Client: A tryptophan on a helix of DNA polymerase III subunit chi stands out at this site, with charged side chains nearby. What suits an antibody Fv to that surface?

The target is: MTRIDFHLNVSDHLLYTCRLIRKAYGSGLKIVCYSTRPEVLENLDKLLWTFSEEDFLPHVLSGHPGVADTPIVLTDKADDISHYDLLINLDEQWPPFFARFERLVEIVGTDESNKALARQRYKFYKERGYPLNTFDRATA

The starting Fv is: VH: EVKLLESGGGLVQPGGSQKLSCAASGFTFSKYFMSWVRQAPGKGLEWIGEIRPGSGSVNYTPSLKDKFIISRDNAKNTLYLQMSKVRSEDTALYYCARSTAKGMDYWGQGTTLTVSS VL: DIVMTQAAFSNPVTLGTSASISCRSSKSLSKSYGLIFLYWYLQKPGQSPQLLIYQLSNRASGVPDRFSSSGSGTDFTLRISRVEAEDVGVYYCAQLLNFKYTFGGGTKLEIK

Modelled complex:
């Protein structure tokens, strides 16, 4: 059953996602990042190229010919998915294919509308009995 | 210090071809998206296109894609803009810029192309 | 395609007072994780453009805190508190969507 972690009060979503991807990739995991918003995926793509001077994080957007052989995939659809270790949700709705994954990470920002939609996703997972953990990332 | 220096401008006849260069230093050029932007005299900024690291594929402003070819040579830390069949409306100051998720954060000084009959 | 619209000139301002520069998009720019992919650039007289604001409200490195930006939907505003002589120039808004950058026409800041 998919383990679901909510990372709350994240002030810089895309940079936080890059750090999470680096840690997970360094541990040997393969990662899928999901969003229906093309600007989110575009900006994550650019940031992954320059995020760390020391690390090369091999990644592709969905639709790329190499998607099946790439450990980090940025996607808006299920069709390109070939590995199921870790799903990172960068969308306001739950990914429809999330239950295929060993782990799902939900990243919630500081914006009130983003938080409200995240509460709906949390309730959805809770009502269906998924294992849930929350981690508050507010900097104090 | 990040530096971008455009060159290859000057006077070109209508219908001619020109290749502009942008020499980059102070950063790992091969890891960055790079853009060309032009500014006609007395006019605003017009984005021409952007080249990816890795594959080197290019996204162009659609109306310009058959006119311009953006390429890069990572061994020389150089960005290129090849123009063909130039017209008077291509007279402009041409900038190269480093593109990031946070926008175009460093710009060169520009090189002027003048298309004169 | 998205069109970004700016007035060619701001209302003239006195040094030390605040100025506002408006930008309107032809389509609503939707939030994603509290972010709107709207940018502001300044071109000072005789100089190359410089990035001021990225993703609606974040100041680029080295940009003073007297620059701020806000907006939603189709309407966006760059605000400059305590205008200084060095702030003279043309301010461009821009957006990034579907791998395409689109600039506004630019607004010239005028000082009385």
């Amino acid at each position: 059953m998919t383990r679901i972690d909510f990372h709350l009060n994240v002030s810089d979503h895309l940079l936080y996602t890059c750090r999470l991807i680096r840690k997970a990739y360094g541990s040997g995991l393969k990662i899928v990042c999901y969003s229906t918003r093309p600007e989110v995926l575009e900006n994550l793509d650019k940031l992954l190229w320059t995020f760390s001077e020391e690390d090369f994080l091999p990644h592709v957007l969905s639709g790329h010919p190499g998607v099946a052989d790439t450990p980090i995939v940025l996607t808006d659809k299920a069709d390109d998915i070939s590995h199921y270790d870790l799903l990172i949700n960068l969308d306001e709705q739950w990914p429809p294919f999330f239950a295929r994954f060993e782990r799902l990470v939900e990243i919630v920002g500081t914006d009130e509308s983003n938080k409200a939609l995240a509460r709906q996703r949390y309730k959805f997972y809770k009502e269906r009995g998924y294992p849930l953990n929350t981690f508050d990332r507010a900097t104090a | 210090e990040v530096k971008l220096l455009e060159s290859g401008g000057g006077l070109v006849q209508p219908g001619g071809s020109q290749k502009l260069s942008c020499a980059a230093s102070g950063f790992t050029f091969s890891k960055y998206f790079m853009s060309w932007v032009r500014q006609a005299p007395g006019k605003g900024l017009e984005w021409i296109g952007e080249i990816r690291p890795g594959s080197g594929s290019v996204n162009y402003t659609p109306s310009l894609k058959d006119k311009f070819i953006i390429s890069r040579d990572n061994a020389k830390n150089t960005l290129y803009l090849q123009m063909s069949k130039v017209r008077s409306e291509d007279t402009a100051l041409y900038y190269c810029a480093r593109s990031t998720a946070k926008g175009m954060d460093y710009w060169g000084q520009g090189t002027t192309l003048t298309v004169s009959s | 395609d998205i069109v970004m619209t700016q007035a060619a000139f701001s209302n003239p301002v006195t040094l030390g007072t605040s100025a506002s520069i408006s930008c309107r998009s032809s389509k609503s720019l939707s939030k994603s994780y509290g972010l709107i992919f709207l940018y502001w650039y300044l071109q000072k007289p005789g100089q190359s453009p410089q990035l001021l604001i990225y993703q609606l409200s974040n100041r680029a490195s080295g940009v003073p805190d007297r620059f701020s930006s806000s907006g939603s939907g189709t309407d966006f505003t760059l605000r400059i508190s305590r205008v200084e002589a060095e702030d003279v120039g043309v301010y461009y808004c821009a957006q990034l969507l579907n791998f395409k950058y689109t600039f506004g026409g630019g607004t010239k800041l005028e000082i009385k």

Consultant: Every structure and binding outcome we discuss is computed rather than measured. Numbering runs sequentially along each chain, without an antibody scheme. I label binder residues heavy or light; the other numbered residues are the target's. Each trial mutates the best design so far, the parent.

Client: What does light p.Tyr33Phe/p.Leu97Tyr do to binding?

Consultant: It enhances predicted binding, and both mutations carry forward. Light Tyr33 lies against His13, Leu90 and Asp91, hydrogen bonding to His13 and to the backbone of Asn89 and Asp91. Phenylalanine gives up those bonds and settles among His13, Leu14, Val40 and Leu90, a largely nonpolar patch that plausibly suits a ring without a hydroxyl. Light 97 touches Glu39 before and after. Neither mutation can take sole credit.

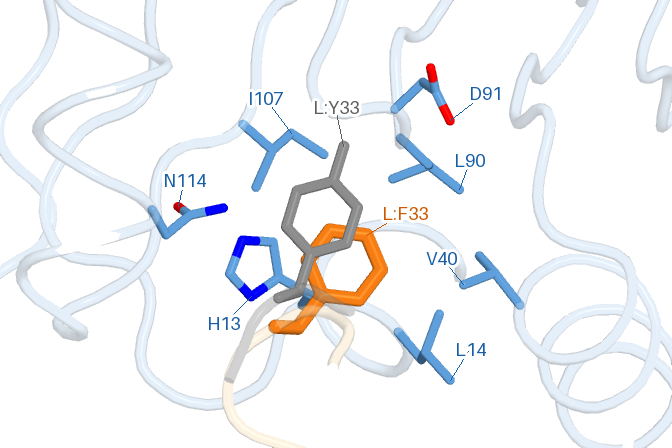
Light p.Tyr33Phe near His13, Leu14, Val40 and Leu90, with the old side chain gray, the new one orange and target residues blue. Throughout, dashed lines are the polar contacts of just the one model drawn; the text goes by what most predictions agree on, which may be fewer bonds.

Client: True or false: with light p.Ser30Ile/p.Phe37Asn, the Fv no longer binds as well as the parent.

Consultant: False; it is predicted to bind better, and becomes the parent. Light Ser30 only grazes Arg37 and Glu39, whereas isoleucine rests against Glu39. Light Phe37 leans on Glu39 and Asn43, while asparagine hydrogen bonds to Asn43. An amide may suit this polar spot better, and the pair comes out ahead although light Lys31 loses its salt bridge to Asp111.

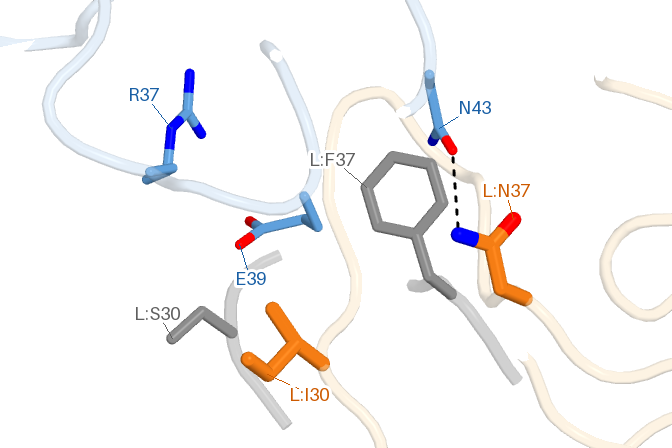
Light p.Ser30Ile/p.Phe37Asn with target Arg37, Glu39 and Asn43.

Client: Can heavy p.Gly54Asp/light p.Tyr97Arg be regarded as beneficial?

Consultant: Yes, the predictions favor it, so both mutations stay. Heavy Gly54 hardly reaches Trp49, and aspartate supplies a side chain to lie against that ring. Light 97 only brushes Glu42 as either residue. Arginine might complement the acidic surroundings, but no salt bridge appears.

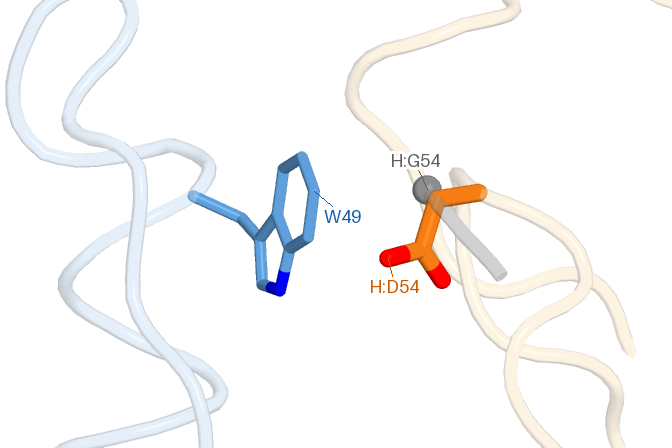
Heavy p.Gly54Asp beside target Trp49.

Client: Is binding increased, decreased or unchanged with heavy p.Glu50Ile/light p.Arg97Tyr?

Consultant: Greatly decreased in the prediction, so the parent stays. No reliable bound arrangement emerges, leaving the new contacts unknown. Heavy Glu50 forms a salt bridge with Lys46, which isoleucine cannot do. That is the likelier cause, since light 97, only skimming Glu42, returns to a residue an earlier parent accommodates.

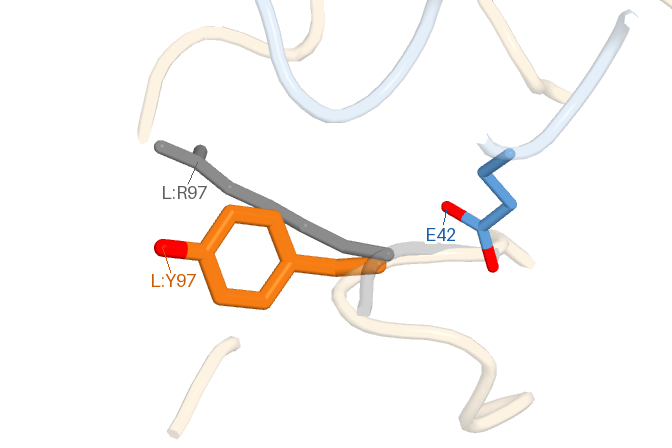
Light p.Arg97Tyr near target Glu42, overlaid on the parent's pose.

Client: Evaluate heavy p.Arg52Glu: better binder, worse or equivalent?

Consultant: A far worse binder, as modelled. Heavy Arg52 pairs with Asp45, while glutamate finds no stable contact, and light Leu96 also loses touch with Lys46. This lone mutation implicates the position directly, probably because an acid replaces the positive partner of another acid.

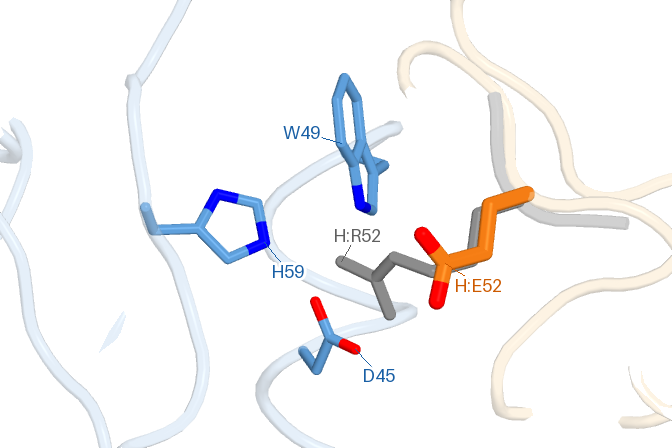
Heavy p.Arg52Glu with target Asp45, Trp49 and His59.

Client: Explain what heavy p.Phe33Ser/light p.Phe99Ile does to binding.

Consultant: It severely impairs predicted binding. Heavy Phe33 covers Lys46 and Trp49, and light Phe99 spans Glu42, Asp45, Lys46 and Leu61. The variant cannot be placed with confidence. Losing two broad rings presumably strips packing from the helix, though their shares are inseparable.

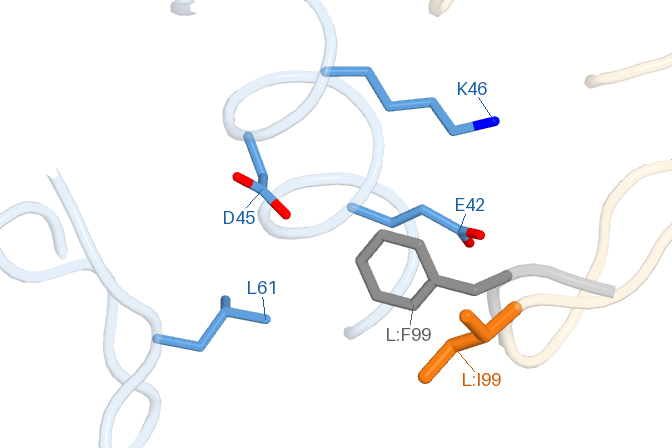
Light p.Phe99Ile laid onto the parent's pose, with target Glu42, Asp45, Lys46 and Leu61.

Client: True or false: heavy p.Phe33Glu/p.Ala101Val binds less well than the parent.

Consultant: False; it is expected to bind about as well, and the parent is retained. Glutamate at heavy 33 keeps the packing against Lys46 and Trp49 and adds a salt bridge to Lys46, but sits near the like charge of Asp45. Those effects may cancel. Valine at heavy 101 adds Asn43 to alanine's contacts with Lys46 and Leu47.

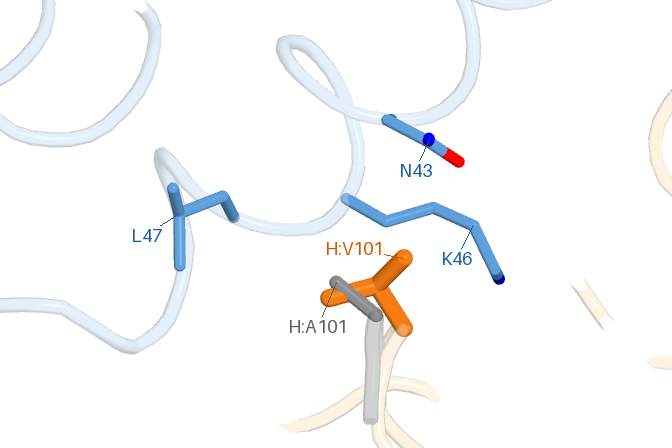
Heavy p.Ala101Val with target Asn43, Lys46 and Leu47.

Client: Is heavy p.Glu50Asp/light p.Ser32Gly beneficial for engaging the target?

Consultant: No, it is predicted to be strongly detrimental. Aspartate keeps the charge of heavy Glu50 but is one carbon shorter, and the salt bridge to Lys46 dwindles to a marginal contact. Light 32 goes from resting on Glu39 to skimming Arg37, Glu39 and Val40. Reach seems to matter as well as charge, though glycine may also loosen the light loop.

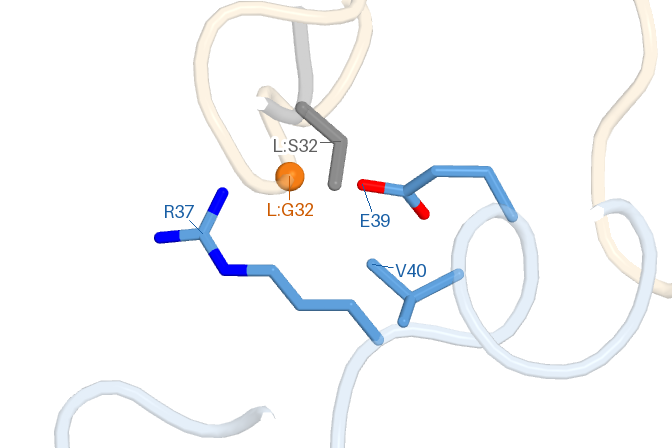
Light p.Ser32Gly with target Arg37, Glu39 and Val40.

Client: How would you classify the effect of heavy p.Tyr32Leu/p.Arg52Gln?

Consultant: Computed binding is sharply decreased, with no trustworthy pose. Heavy Tyr32 sits against Thr50 and hydrogen bonds to Glu53. Leucine lacks its hydroxyl, and neutral glutamine cannot reproduce the salt bridge from heavy Arg52 to Asp45. Either loss could be responsible.

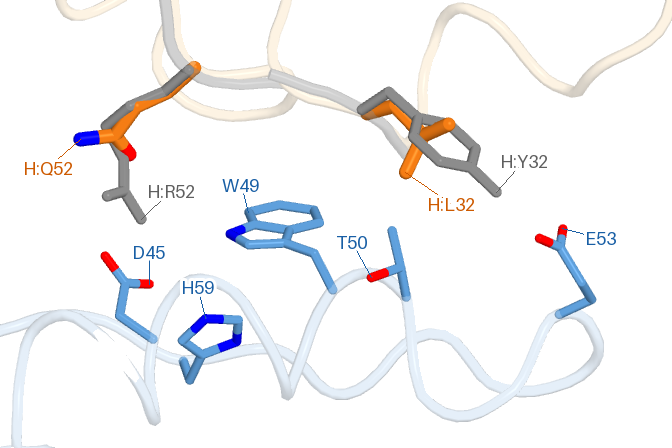
Heavy p.Tyr32Leu/p.Arg52Gln overlaid on the parent's pose, near target Asp45, Trp49, Thr50 and Glu53.

Client: Does heavy p.Asp54Asn/p.Ala101Phe make a better, worse or equivalent binder?

Consultant: Roughly equivalent by prediction, so the parent stands. Heavy 54 meets Trp49 as either acid or amide, suggesting its charge is dispensable. Phenylalanine at heavy 101 keeps Lys46 and Leu47 and also reaches Leu14 and Asn43, yet the extra contact brings the pair no evident gain.

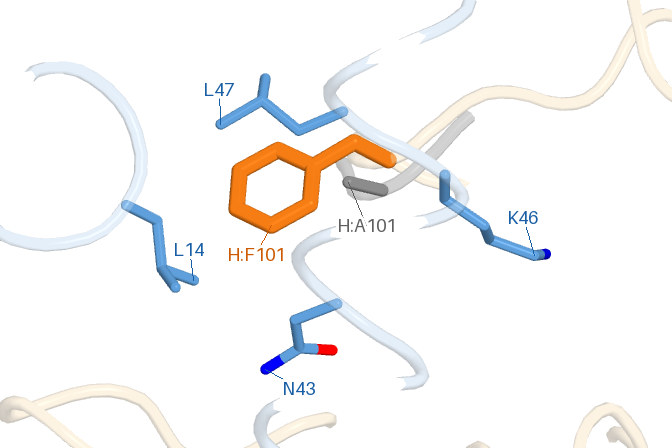
Heavy p.Ala101Phe with target Leu14, Asn43, Lys46 and Leu47.

Client: What happens to binding with heavy p.Phe33Gly/light p.Leu96Phe?

Consultant: Modelled binding is badly impaired. Glycine at heavy 33 loses the ring's hold on Lys46 and Trp49. Light Leu96 touches Glu42 and Lys46, while phenylalanine keeps only Lys46. With glutamate tolerated at heavy 33, and serine and glycine both in failing pairs, I infer that sufficient size matters more there than aromaticity.

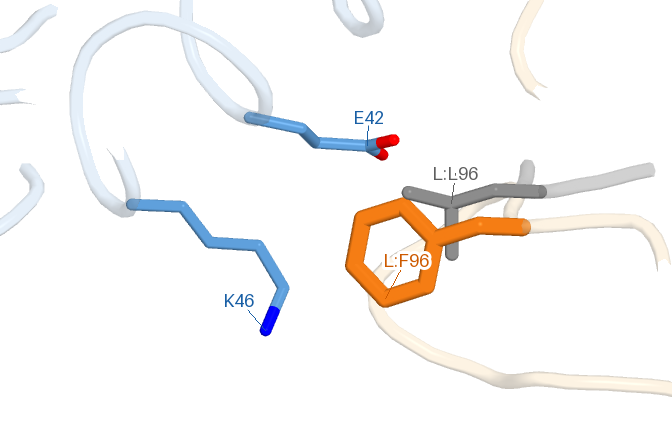
Light p.Leu96Phe with target Glu42 and Lys46.

Client: True or false: heavy p.Lys31Tyr/light p.Phe33Thr binds less well than the parent.

Consultant: True, predicted binding is much weaker, and the pose is uncertain. Heavy Lys31 hydrogen bonds to the backbone of Trp49, Ser52 and Asp55. A lysine's ammonium group can serve several carbonyls at once, which tyrosine cannot match. Threonine is also probably too small for the nonpolar patch beneath light Phe33.

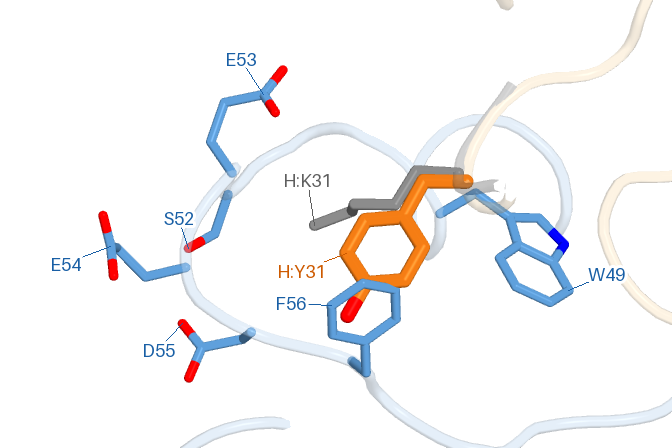
Heavy p.Lys31Tyr laid onto the parent's pose, near target Trp49, Ser52, Glu53 and Asp55.

Client: Can light p.Phe33Ala be considered beneficial?

Consultant: No, it is detrimental to computed binding. Alanine still touches His13 and Val40 but loses Leu14 and Leu90. As the only mutation, it supports the idea that the ring contributes by covering those leucines.

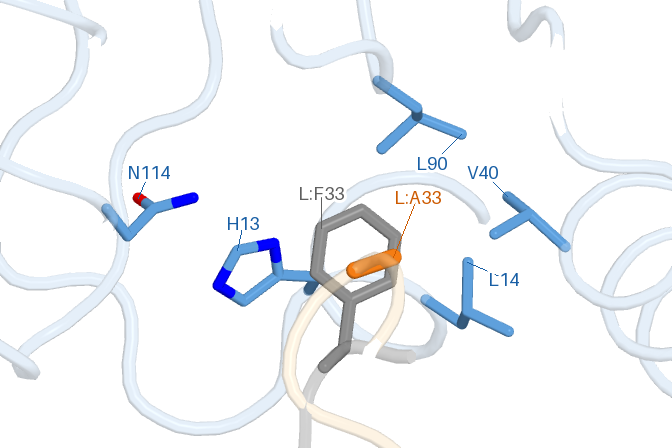
Light p.Phe33Ala with target His13, Leu14, Val40 and Leu90.

Client: Classify binding with heavy p.Tyr32Ser/light p.Phe99Arg: increased, decreased or unchanged?

Consultant: Decreased, by a large predicted margin. Serine at heavy 32 loses both Thr50 and Glu53. Arginine at light 99 keeps its backbone hydrogen bond and packing with Glu42, but lets go of Asp45, Lys46 and Leu61. A positive charge near acids apparently cannot make up for the two missing rings.

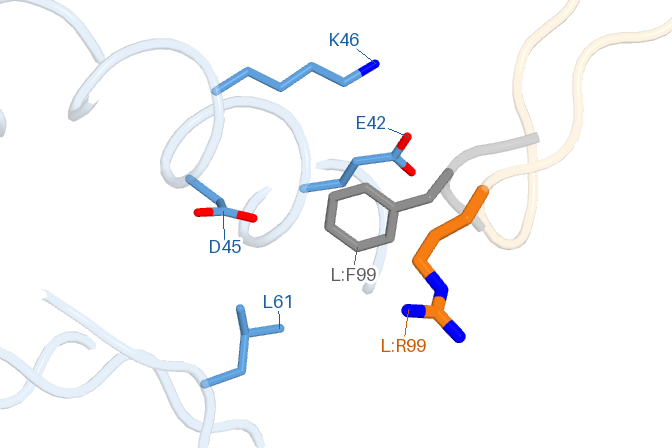
Light p.Phe99Arg with target Glu42, Asp45, Lys46 and Leu61.

Client: How do you evaluate light p.Phe33Trp/p.Tyr101Ser against the parent?

Consultant: It is a worse binder in the predictions. Tryptophan at light 33 keeps His13 and Leu90, hydrogen bonds to the latter's backbone, and trades Leu14 and Val40 for Ile107, Val108, Gly109 and Asn114. Light 101 loses its faint contact with Lys46. The larger ring may fit the original patch poorly, but the serine could share the blame.

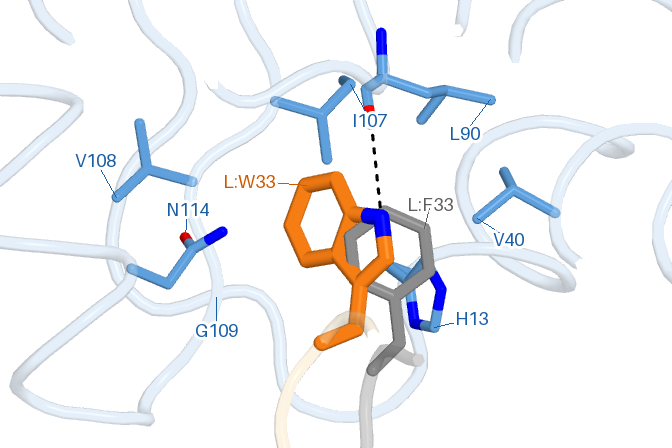
Light p.Phe33Trp with target His13, Val40, Leu90, Ile107 and Asn114.

Client: Explain how heavy p.Lys31Tyr/light p.Ser32Asp affects binding.

Consultant: It greatly impairs expected binding, and yields no dependable pose. The lysine that grips the target backbone is gone again, and light 32, which lies against Glu39 in the parent, acquires a potentially repulsive charge. Heavy p.Lys31Tyr is suspect in both its trials, but neither isolates it.

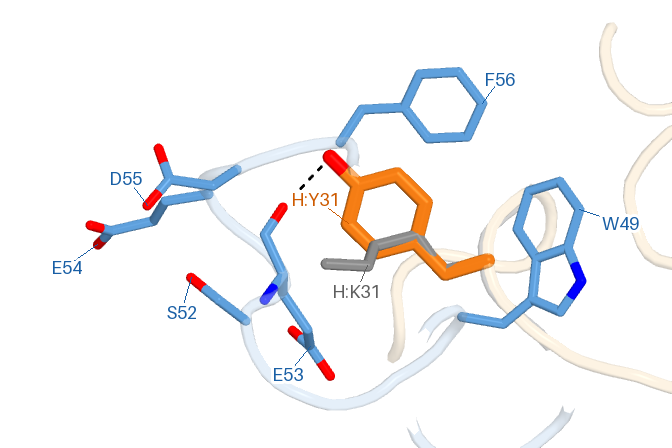
Heavy p.Lys31Tyr with target Trp49, Ser52, Asp55 and Phe56.

Client: True or false: with light p.Ile30Ala, binding falls below the parent's.

Consultant: False; it is predicted to bind better, and the mutation is kept. Both isoleucine and alanine rest against Glu39, so the contacts do not explain the gain.

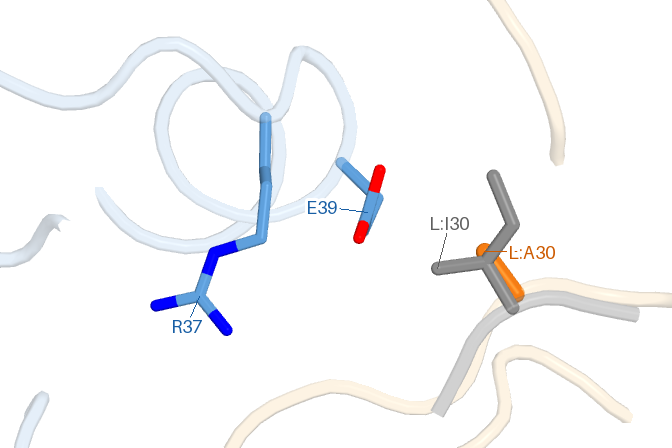
Light p.Ile30Ala with target Arg37 and Glu39.

Client: Which design is best overall?

Consultant: That last one, with a confidently modelled interface and far better predicted binding than the start. It carries heavy p.Gly54Asp and light p.Ser30Ala/p.Tyr33Phe/p.Phe37Asn/p.Leu97Arg.

Its sequence is: VH: EVKLLESGGGLVQPGGSQKLSCAASGFTFSKYFMSWVRQAPGKGLEWIGEIRPDSGSVNYTPSLKDKFIISRDNAKNTLYLQMSKVRSEDTALYYCARSTAKGMDYWGQGTTLTVSS VL: DIVMTQAAFSNPVTLGTSASISCRSSKSLAKSFGLINLYWYLQKPGQSPQLLIYQLSNRASGVPDRFSSSGSGTDFTLRISRVEAEDVGVYYCAQLRNFKYTFGGGTKLEIK

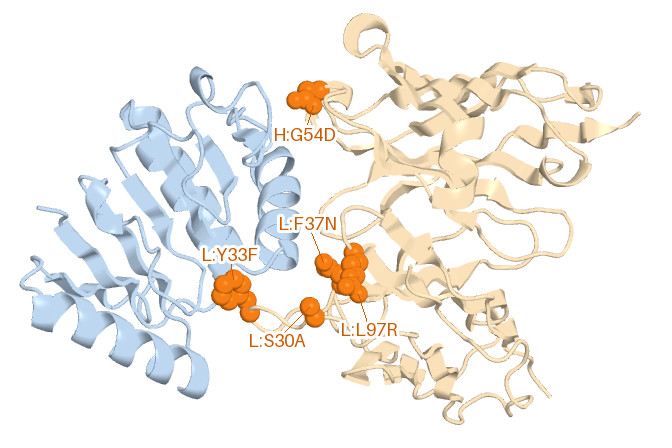
The whole final complex, with the target pale blue, the binder pale orange and side chains that differ from the start as orange spheres.

Client: So what does this target want from a binder?

Consultant: The predictions favor complementary charges along the helix: a positive heavy Arg52 for Asp45, and an acid with the reach of heavy Glu50 for Lys46. They also favor light Phe33 on the patch of His13, Leu14, Val40 and Leu90, and alanine over isoleucine at light 30. Single mutations support heavy 52, light 33 and light 30; the rest is inferred from pairs.

Around these, the favored design has heavy Lys31 bonding to the target backbone, aromatic rings at heavy 32 and light 99, and an amide at light 37 for Asn43. Heavy 33 and heavy 54 appear to want enough side chain to reach Trp49, while heavy 101 accepts extra bulk without evident reward. The predictions argue against reversing or removing the paired charges, shortening the acid that meets Lys46, replacing heavy Lys31 with tyrosine, or cutting the interface rings down to small side chains.